# Side-chain changes in a minibinder against a DUF386 protein

The target is a DUF386 domain-containing protein from Ignavibacteria.

Target sequence: MIFDNLKNAHLYFSLGEKIQKALTYLQTTNFSTVEPGTYDIDGTDVYAIVSEYNTKPLSSGRWEAHKKYIDVQYVFEGKEKIGFTESKKVMLLEEYDNRKDVAIYKGEGHFLNAEENHFFIFFPTDIHMPGIAINIPKAVKKVVVKVSTDFIEPQEEAMQEVEQVEETPPQLEETPPQAEESSSQVSE

The site spans several target strands, which carry T38, Y47, I49, Y53 and N54, and neighbouring loops, which carry E35, P36, R99 and D101. It offers a mixture of nonpolar surface, charged side chains and exposed backbone.

The starting binder has 65 residues: RDFTIRVEEDGDRLAFFLDDPSDFLVAEVTVRDGEYNIDLRPFARLTAAEVREIRAATEEILRAR

Structure prediction before any mutation:
Amino acid sequence: MIFDNLKNAHLYFSLGEKIQKALTYLQTTNFSTVEPGTYDIDGTDVYAIVSEYNTKPLSSGRWEAHKKYIDVQYVFEGKEKIGFTESKKVMLLEEYDNRKDVAIYKGEGHFLNAEENHFFIFFPTDIHMPGIAINIPKAVKKVVVKVSTDFIEPQEEAMQEVEQVEETPPQLEETPPQAEESSSQVSE
Amino acid sequence: RDFTIRVEEDGDRLAFFLDDPSDFLVAEVTVRDGEYNIDLRPFARLTAAEVREIRAATEEILRAR
Repeated sequence: MIFDNLKNAHLYFSLGEKIQKALTYLQTTNFSTVEPGTYDIDGTDVYAIVSEYNTKPLSSGRWEAHKKYIDVQYVFEGKEKIGFTESKKVMLLEEYDNRKDVAIYKGEGHFLNAEENHFFIFFPTDIHMPGIAINIPKAVKKVVVKVSTDFIEPQEEAMQEVEQVEETPPQLEETPPQAEESSSQVSE
Repeated sequence: RDFTIRVEEDGDRLAFFLDDPSDFLVAEVTVRDGEYNIDLRPFARLTAAEVREIRAATEEILRAR
């Protein structure tokens, strides 16, 4: 998990071209004029979701993780708490759904106050809970950039899985996304 | 794309689904004190125009209450 101010985004460009595209999009877009919705940055490889909402109580929050996409979550306007945790502190509540690219967990974690001009990067191993009220519900304008993990399976296996209308994401058995520590969160 | 939606109402919550065999949940609305939040499902990839349709449908439903 990474948490930093957008002014420092350049420190993370070495993570890859798609992450650089995501962060550059955040730095160069005036979101005050962008309506809520989904916007392509690079086809299905990099796309943004712009949302406006009131933050919710912790009791309404859900722990989630994704497999097909990395989350770059950016607070443009307002403030929220965003939770993060590790797999050993949570129990699977809803199994991974490949059509939604989400697994749901229950358990405990840590929270950071995300203010304007701050972003998080949540990798597939980062279980997170966004949109939580700091004190009382308040309005937030949020941008989530989805960055594809771009896993290419062996040609023959991928072809057969697709023909069976397989919606399960590619298996990562040889390189499971296990971040052993939150230092991927770059605590500079 | 063809965007036909079905709505389920449950008190202060509205759930929006694609009206096709997938019955895919694309958005949820929470109503609180005459205001509402639209929670967009990221995987649905709703366009700004589609979000405006969901907002308009929400406002029509709430006006009818």

All binding outcomes here are predictions, drawn from computed structures of the binder with its target rather than from measurements. Each trial makes one change to the working design, the best binder so far, and is compared with it.

## 1. L46→Y

The binder loop change L46→Y makes the modelled interaction far weaker. L46 hydrogen-bonds through its backbone to target T38, whereas the tyrosine variant has no reliable placement. Tyrosine has the same backbone groups, so its bulkier ring may disturb the loop shape that presents them. Leucine stays.

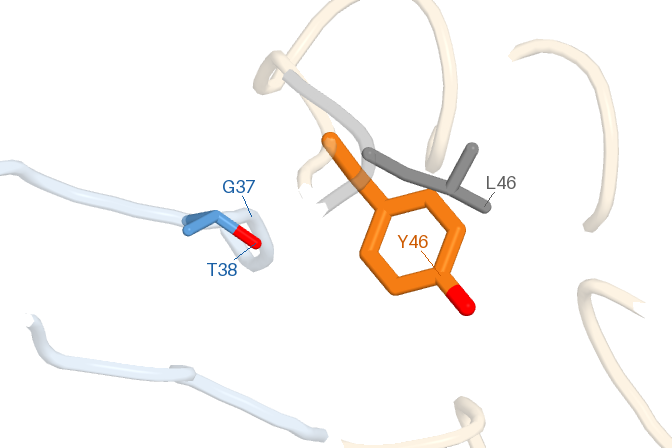
L46→Y beside target G37 and T38, with the old side chain gray, the new one orange and target residues blue. These views use one predicted model apiece and draw its polar contacts as dashes; the text counts only contacts that most of the models share.

## 2. R45→G

With R45→G in the same loop, the design is a much poorer predicted binder. Arginine lies against target T38 and Y47; with glycine, the binder's position becomes uncertain. Glycine removes that packing surface and loosens the backbone, and either effect could contribute. The change is dropped.

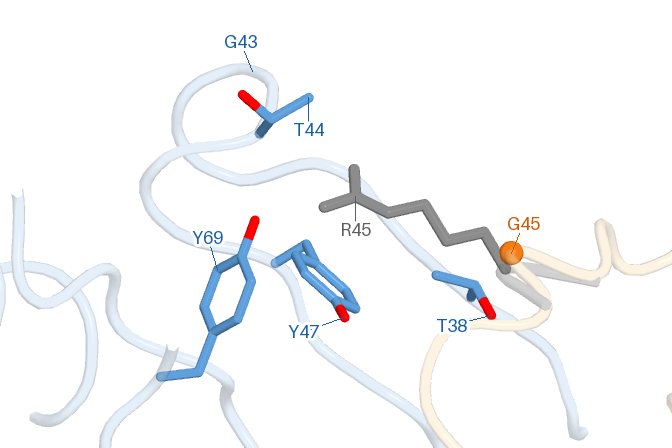
R45→G, laid onto the earlier design's pose, with target T38, G43, T44, Y47 and Y69.

## 3. A48→Y

After A48→Y in the binder's helix, the design is expected to be a far weaker binder. Alanine only grazes target E35, P36, G37 and Y39. Tyrosine yields no dependable complex, perhaps because there is too little room for a ring. Alanine remains.

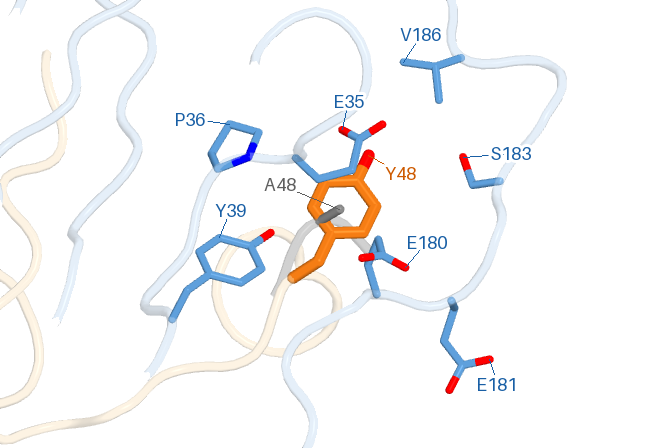
A48→Y with nearby target residues, including E35, P36 and Y39.

## 4. A44→G

The binder loop change A44→G leaves the modelled interaction about the same. The binder shifts, but neither residue makes a lasting contact with the target, which suggests that the methyl group contributes little. The working design keeps alanine.

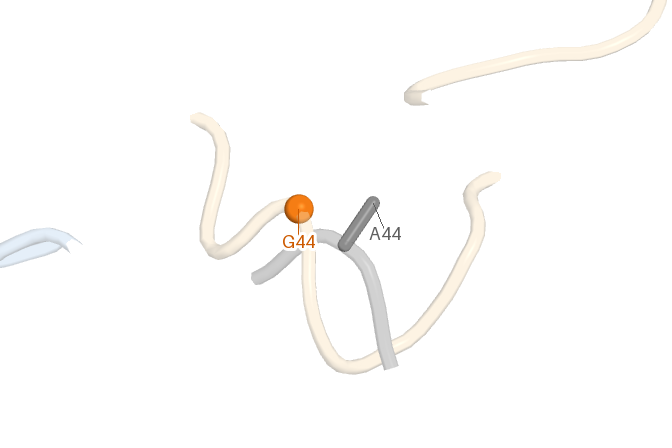
A44→G, with no target residue close enough to be drawn.

## 5. R52→N

R52→N, in the helix, gives a much poorer predicted binder. Arginine forms a salt bridge with target E35. Asparagine is shorter and neutral, and the variant cannot be placed with confidence, plausibly because this charge pair is lost. Arginine is retained.

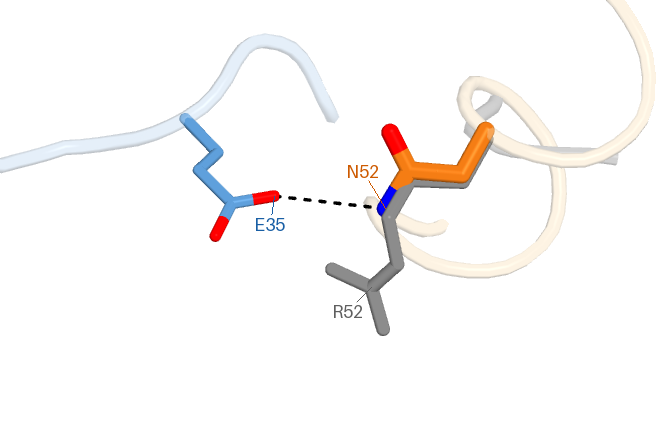
R52→N beside target E35.

## 6. V51→I

With the helix change V51→I, the modelled interaction gets far weaker. Valine rests against the ring of target P36. Isoleucine adds just one carbon, yet no clear binding arrangement emerges, suggesting a fit that is sensitive to shape. Valine stays.

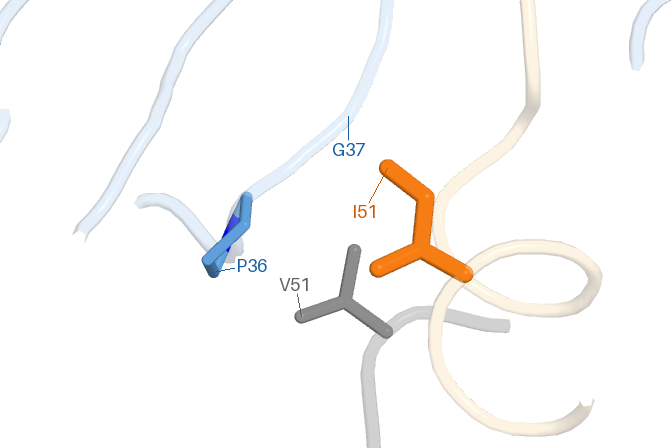
V51→I beside target P36 and G37.

## 7. R45→N

The loop variant R45→N is expected to be a much weaker binder. Arginine's packing against target T38 and Y47 again gives way to an uncertain complex. Since asparagine fares poorly too, glycine's flexibility is unlikely to be the whole explanation; arginine's reach or charge probably matters. The change is discarded.

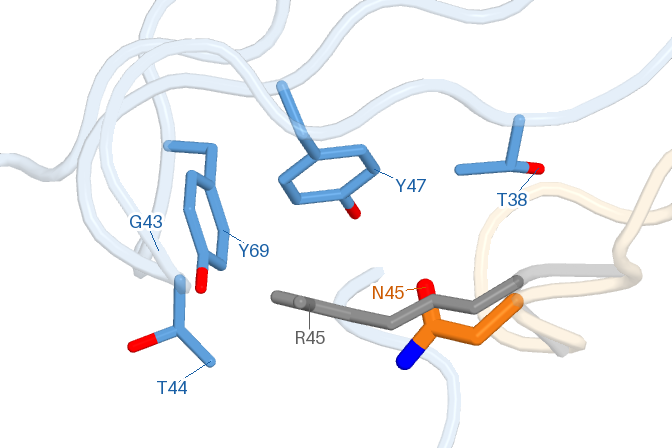
R45→N, laid onto the earlier design's pose, with target T38, G43, T44, Y47 and Y69.

## 8. V51→S

V51→S in the helix produces a far poorer predicted binder. Small, polar serine replaces the nonpolar surface that meets target P36, and the binder has no convincing placement. Together with the isoleucine result, this suggests that both size and nonpolar character count here. Valine is kept.

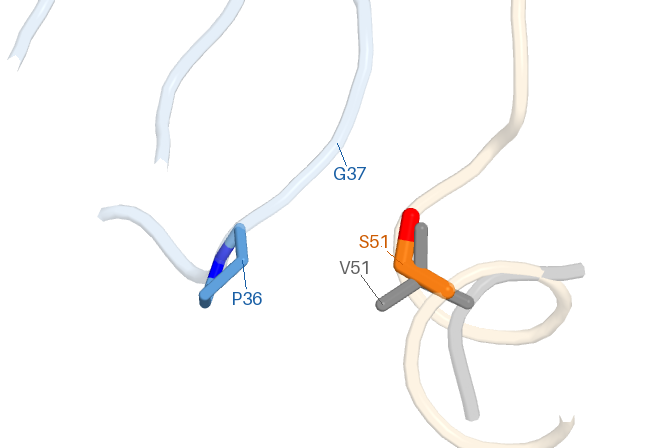
V51→S beside target P36 and G37.

## 9. N37→M

The modelled interaction gets weaker with N37→M, in the binder's fourth strand. Both residues lie against target Y53, but methionine lacks asparagine's hydrogen bond to the backbone of target N54. The binder shifts and its F24 meets target R99, apparently without making up the loss. Asparagine remains.

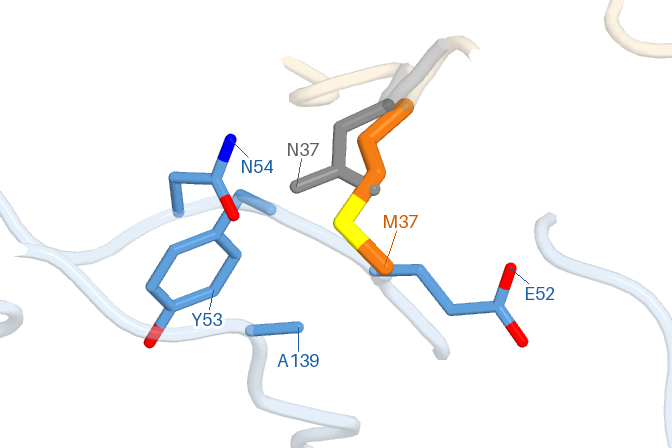
N37→M, with the old binder laid onto the new pose, near target E52, Y53, N54 and A139.

## 10. E35→F

E35→F, in the binder's fourth strand, makes the modelled interaction far stronger. The glutamate only brushes target N54, whereas phenylalanine packs against target N54 and P137. A flat, nonpolar ring probably suits the proline surface better than a carboxylate does. The binder also shifts, so that its R32 hydrogen-bonds to target S60 and its F43 reaches target K68, both of which may add to the gain. E35→F joins the working design.

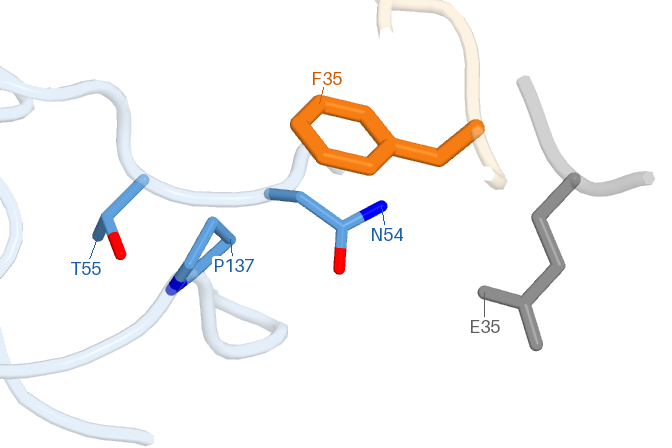
Binder E35→F beside target N54, T55 and P137.

## 11. I38→L

Making I38→L in the same strand gives a poorer predicted binder. Neither residue touches the target consistently, so the contacts do not explain the result. One possibility is that β-branched isoleucine supports the strand better. Isoleucine stays.

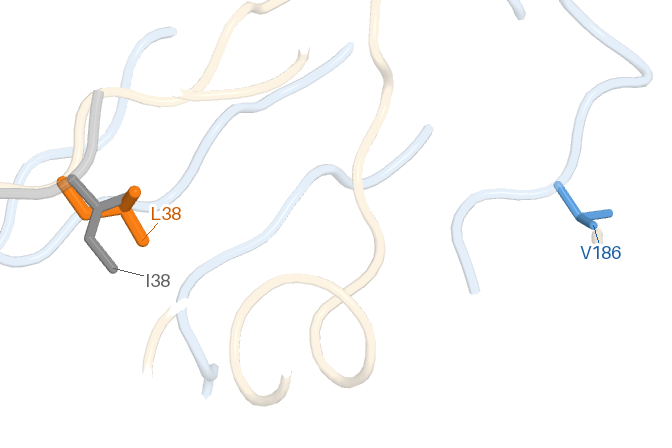
I38→L near target V186.

## 12. N37→S

With the strand change N37→S, the design is expected to be a weaker binder. Serine keeps the packing against target Y53 and the hydrogen bond to the backbone of target N54, and also packs against N54. However, the binder moves: its R32 loses target S60, its F35 loses target P137 and its P42 loses target Y47, although its F43 gains target K100. The shorter side chain may preserve its own bond at a cost to the wider fit. Asparagine is kept.

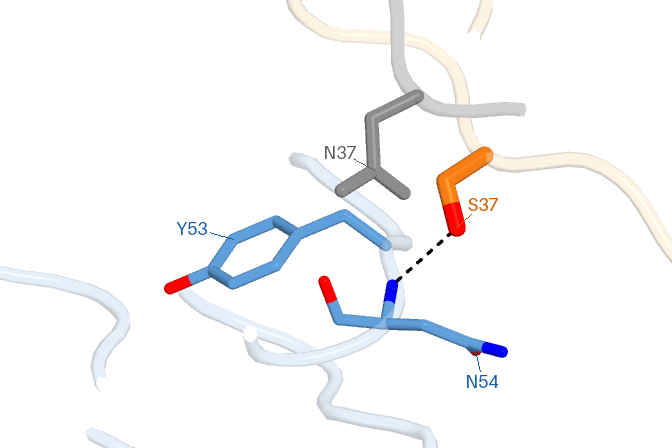
N37→S beside target Y53 and N54.

## 13. L40→F

The modelled interaction gets much weaker after L40→F, also in the fourth strand. Leucine lightly touches target S184 and V186, and phenylalanine only skims target T175 and S184. Elsewhere, binder P42 loses target K146, and binder F43 loses target K68 and R99. The binder shifts, and the larger ring may be displacing the adjoining loop. The change is dropped.

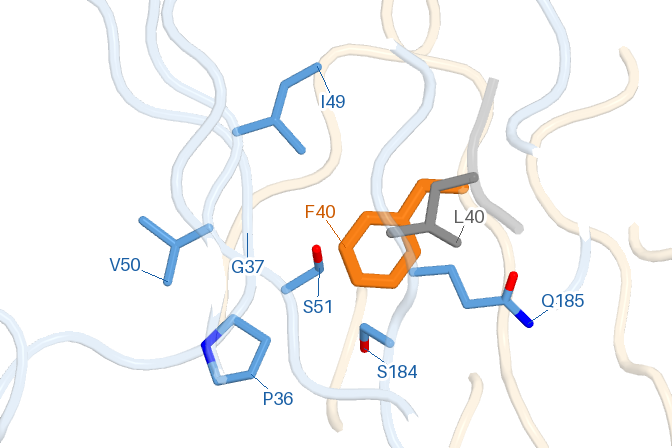
L40→F among target P36, G37, I49, V50, S51, S184 and Q185.

## 14. R52→E

Reversing a helix charge with R52→E yields a far poorer predicted binder. The salt bridge to target E35 disappears, and glutamate finds no regular partner. The binder shifts, and its P42 loses packing against target Y47. With both neutral and acidic replacements faring badly, a long, positive side chain appears important. Arginine remains.

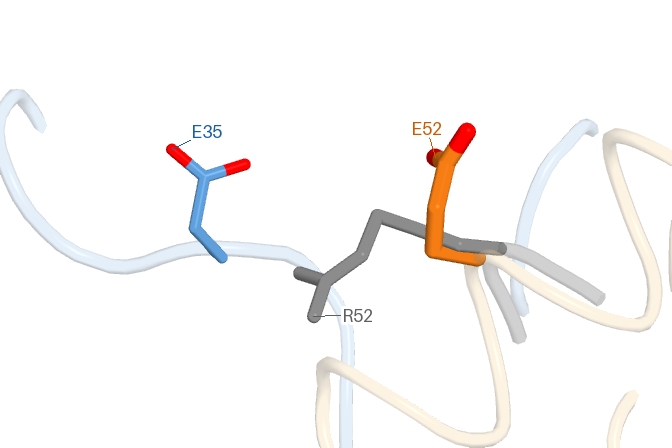
R52→E beside target E35.

## 15. F43→L

The loop change F43→L gives a better predicted binder. Phenylalanine contacts target K68, Y69, R99 and D101; leucine keeps Y69 and D101 and exchanges the others for K100. As the binder shifts, its S22 gains a backbone hydrogen bond with target R99, and its R41 settles against target K100. Binder P42 trades packing against target Y47 for a backbone hydrogen bond to it. The smaller, still nonpolar side chain may let the loop seat more comfortably. F43→L enters the working design.

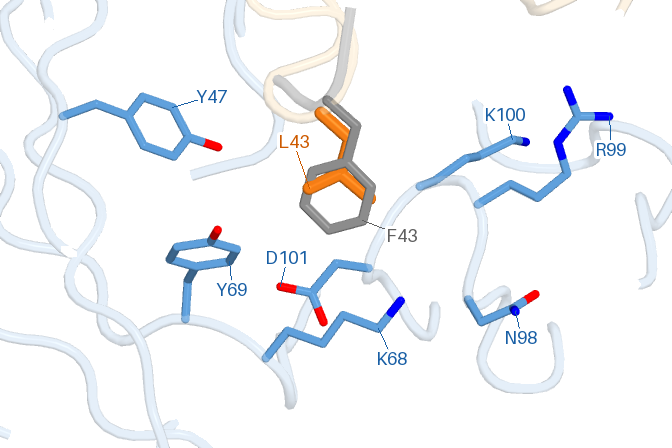
F43→L among target Y47, K68, Y69, N98, R99, K100 and D101.

## What the target wants from a binder

The best design overall carries E35→F and F43→L. It is expected to be a far stronger binder than the start, and its interface is predicted with confidence.

Final sequence: RDFTIRVEEDGDRLAFFLDDPSDFLVAEVTVRDGFYNIDLRPLARLTAAEVREIRAATEEILRAR

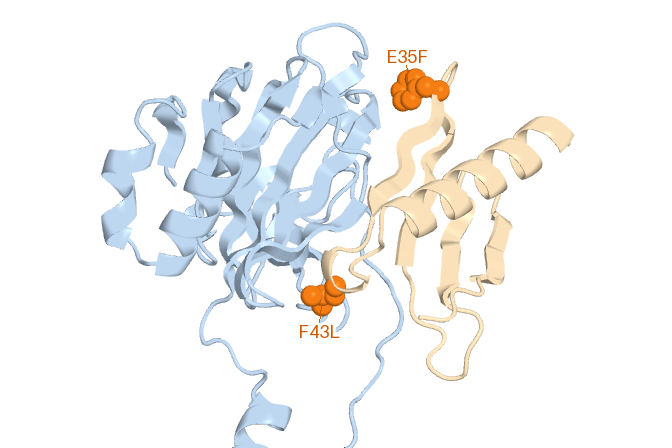
The whole final complex, with the target pale blue, the binder pale orange and side chains that differ from the start as orange spheres.

Along the binder's fourth strand, the predictions favor an aromatic ring at 35, against target N54 and P137, and asparagine at 37, against target Y53 and the N54 backbone. They prefer I38 to leucine and L40 to phenylalanine; in the final model, binder D39 and L40 both hydrogen-bond to the backbone of target Q185.

In the following loop, they favor leucine over phenylalanine at 43, and arginine at 45, which in the final model packs against target T38, T44 and Y47 and forms a salt bridge with target D40. Binder L46 supplies backbone bonds to target T38. Binder P42 lies against target I49, K146, V186 and S187, though no trial tests it.

On the helix, they favor small alanine at 48, valine at 51 against target P36, and positive arginine at 52 opposite target E35. The predictions argue against adding bulk at binder positions 40, 46, 48 or 51, putting a small polar residue at 51, using methionine or serine at 37, and giving up the arginine at 45 or 52.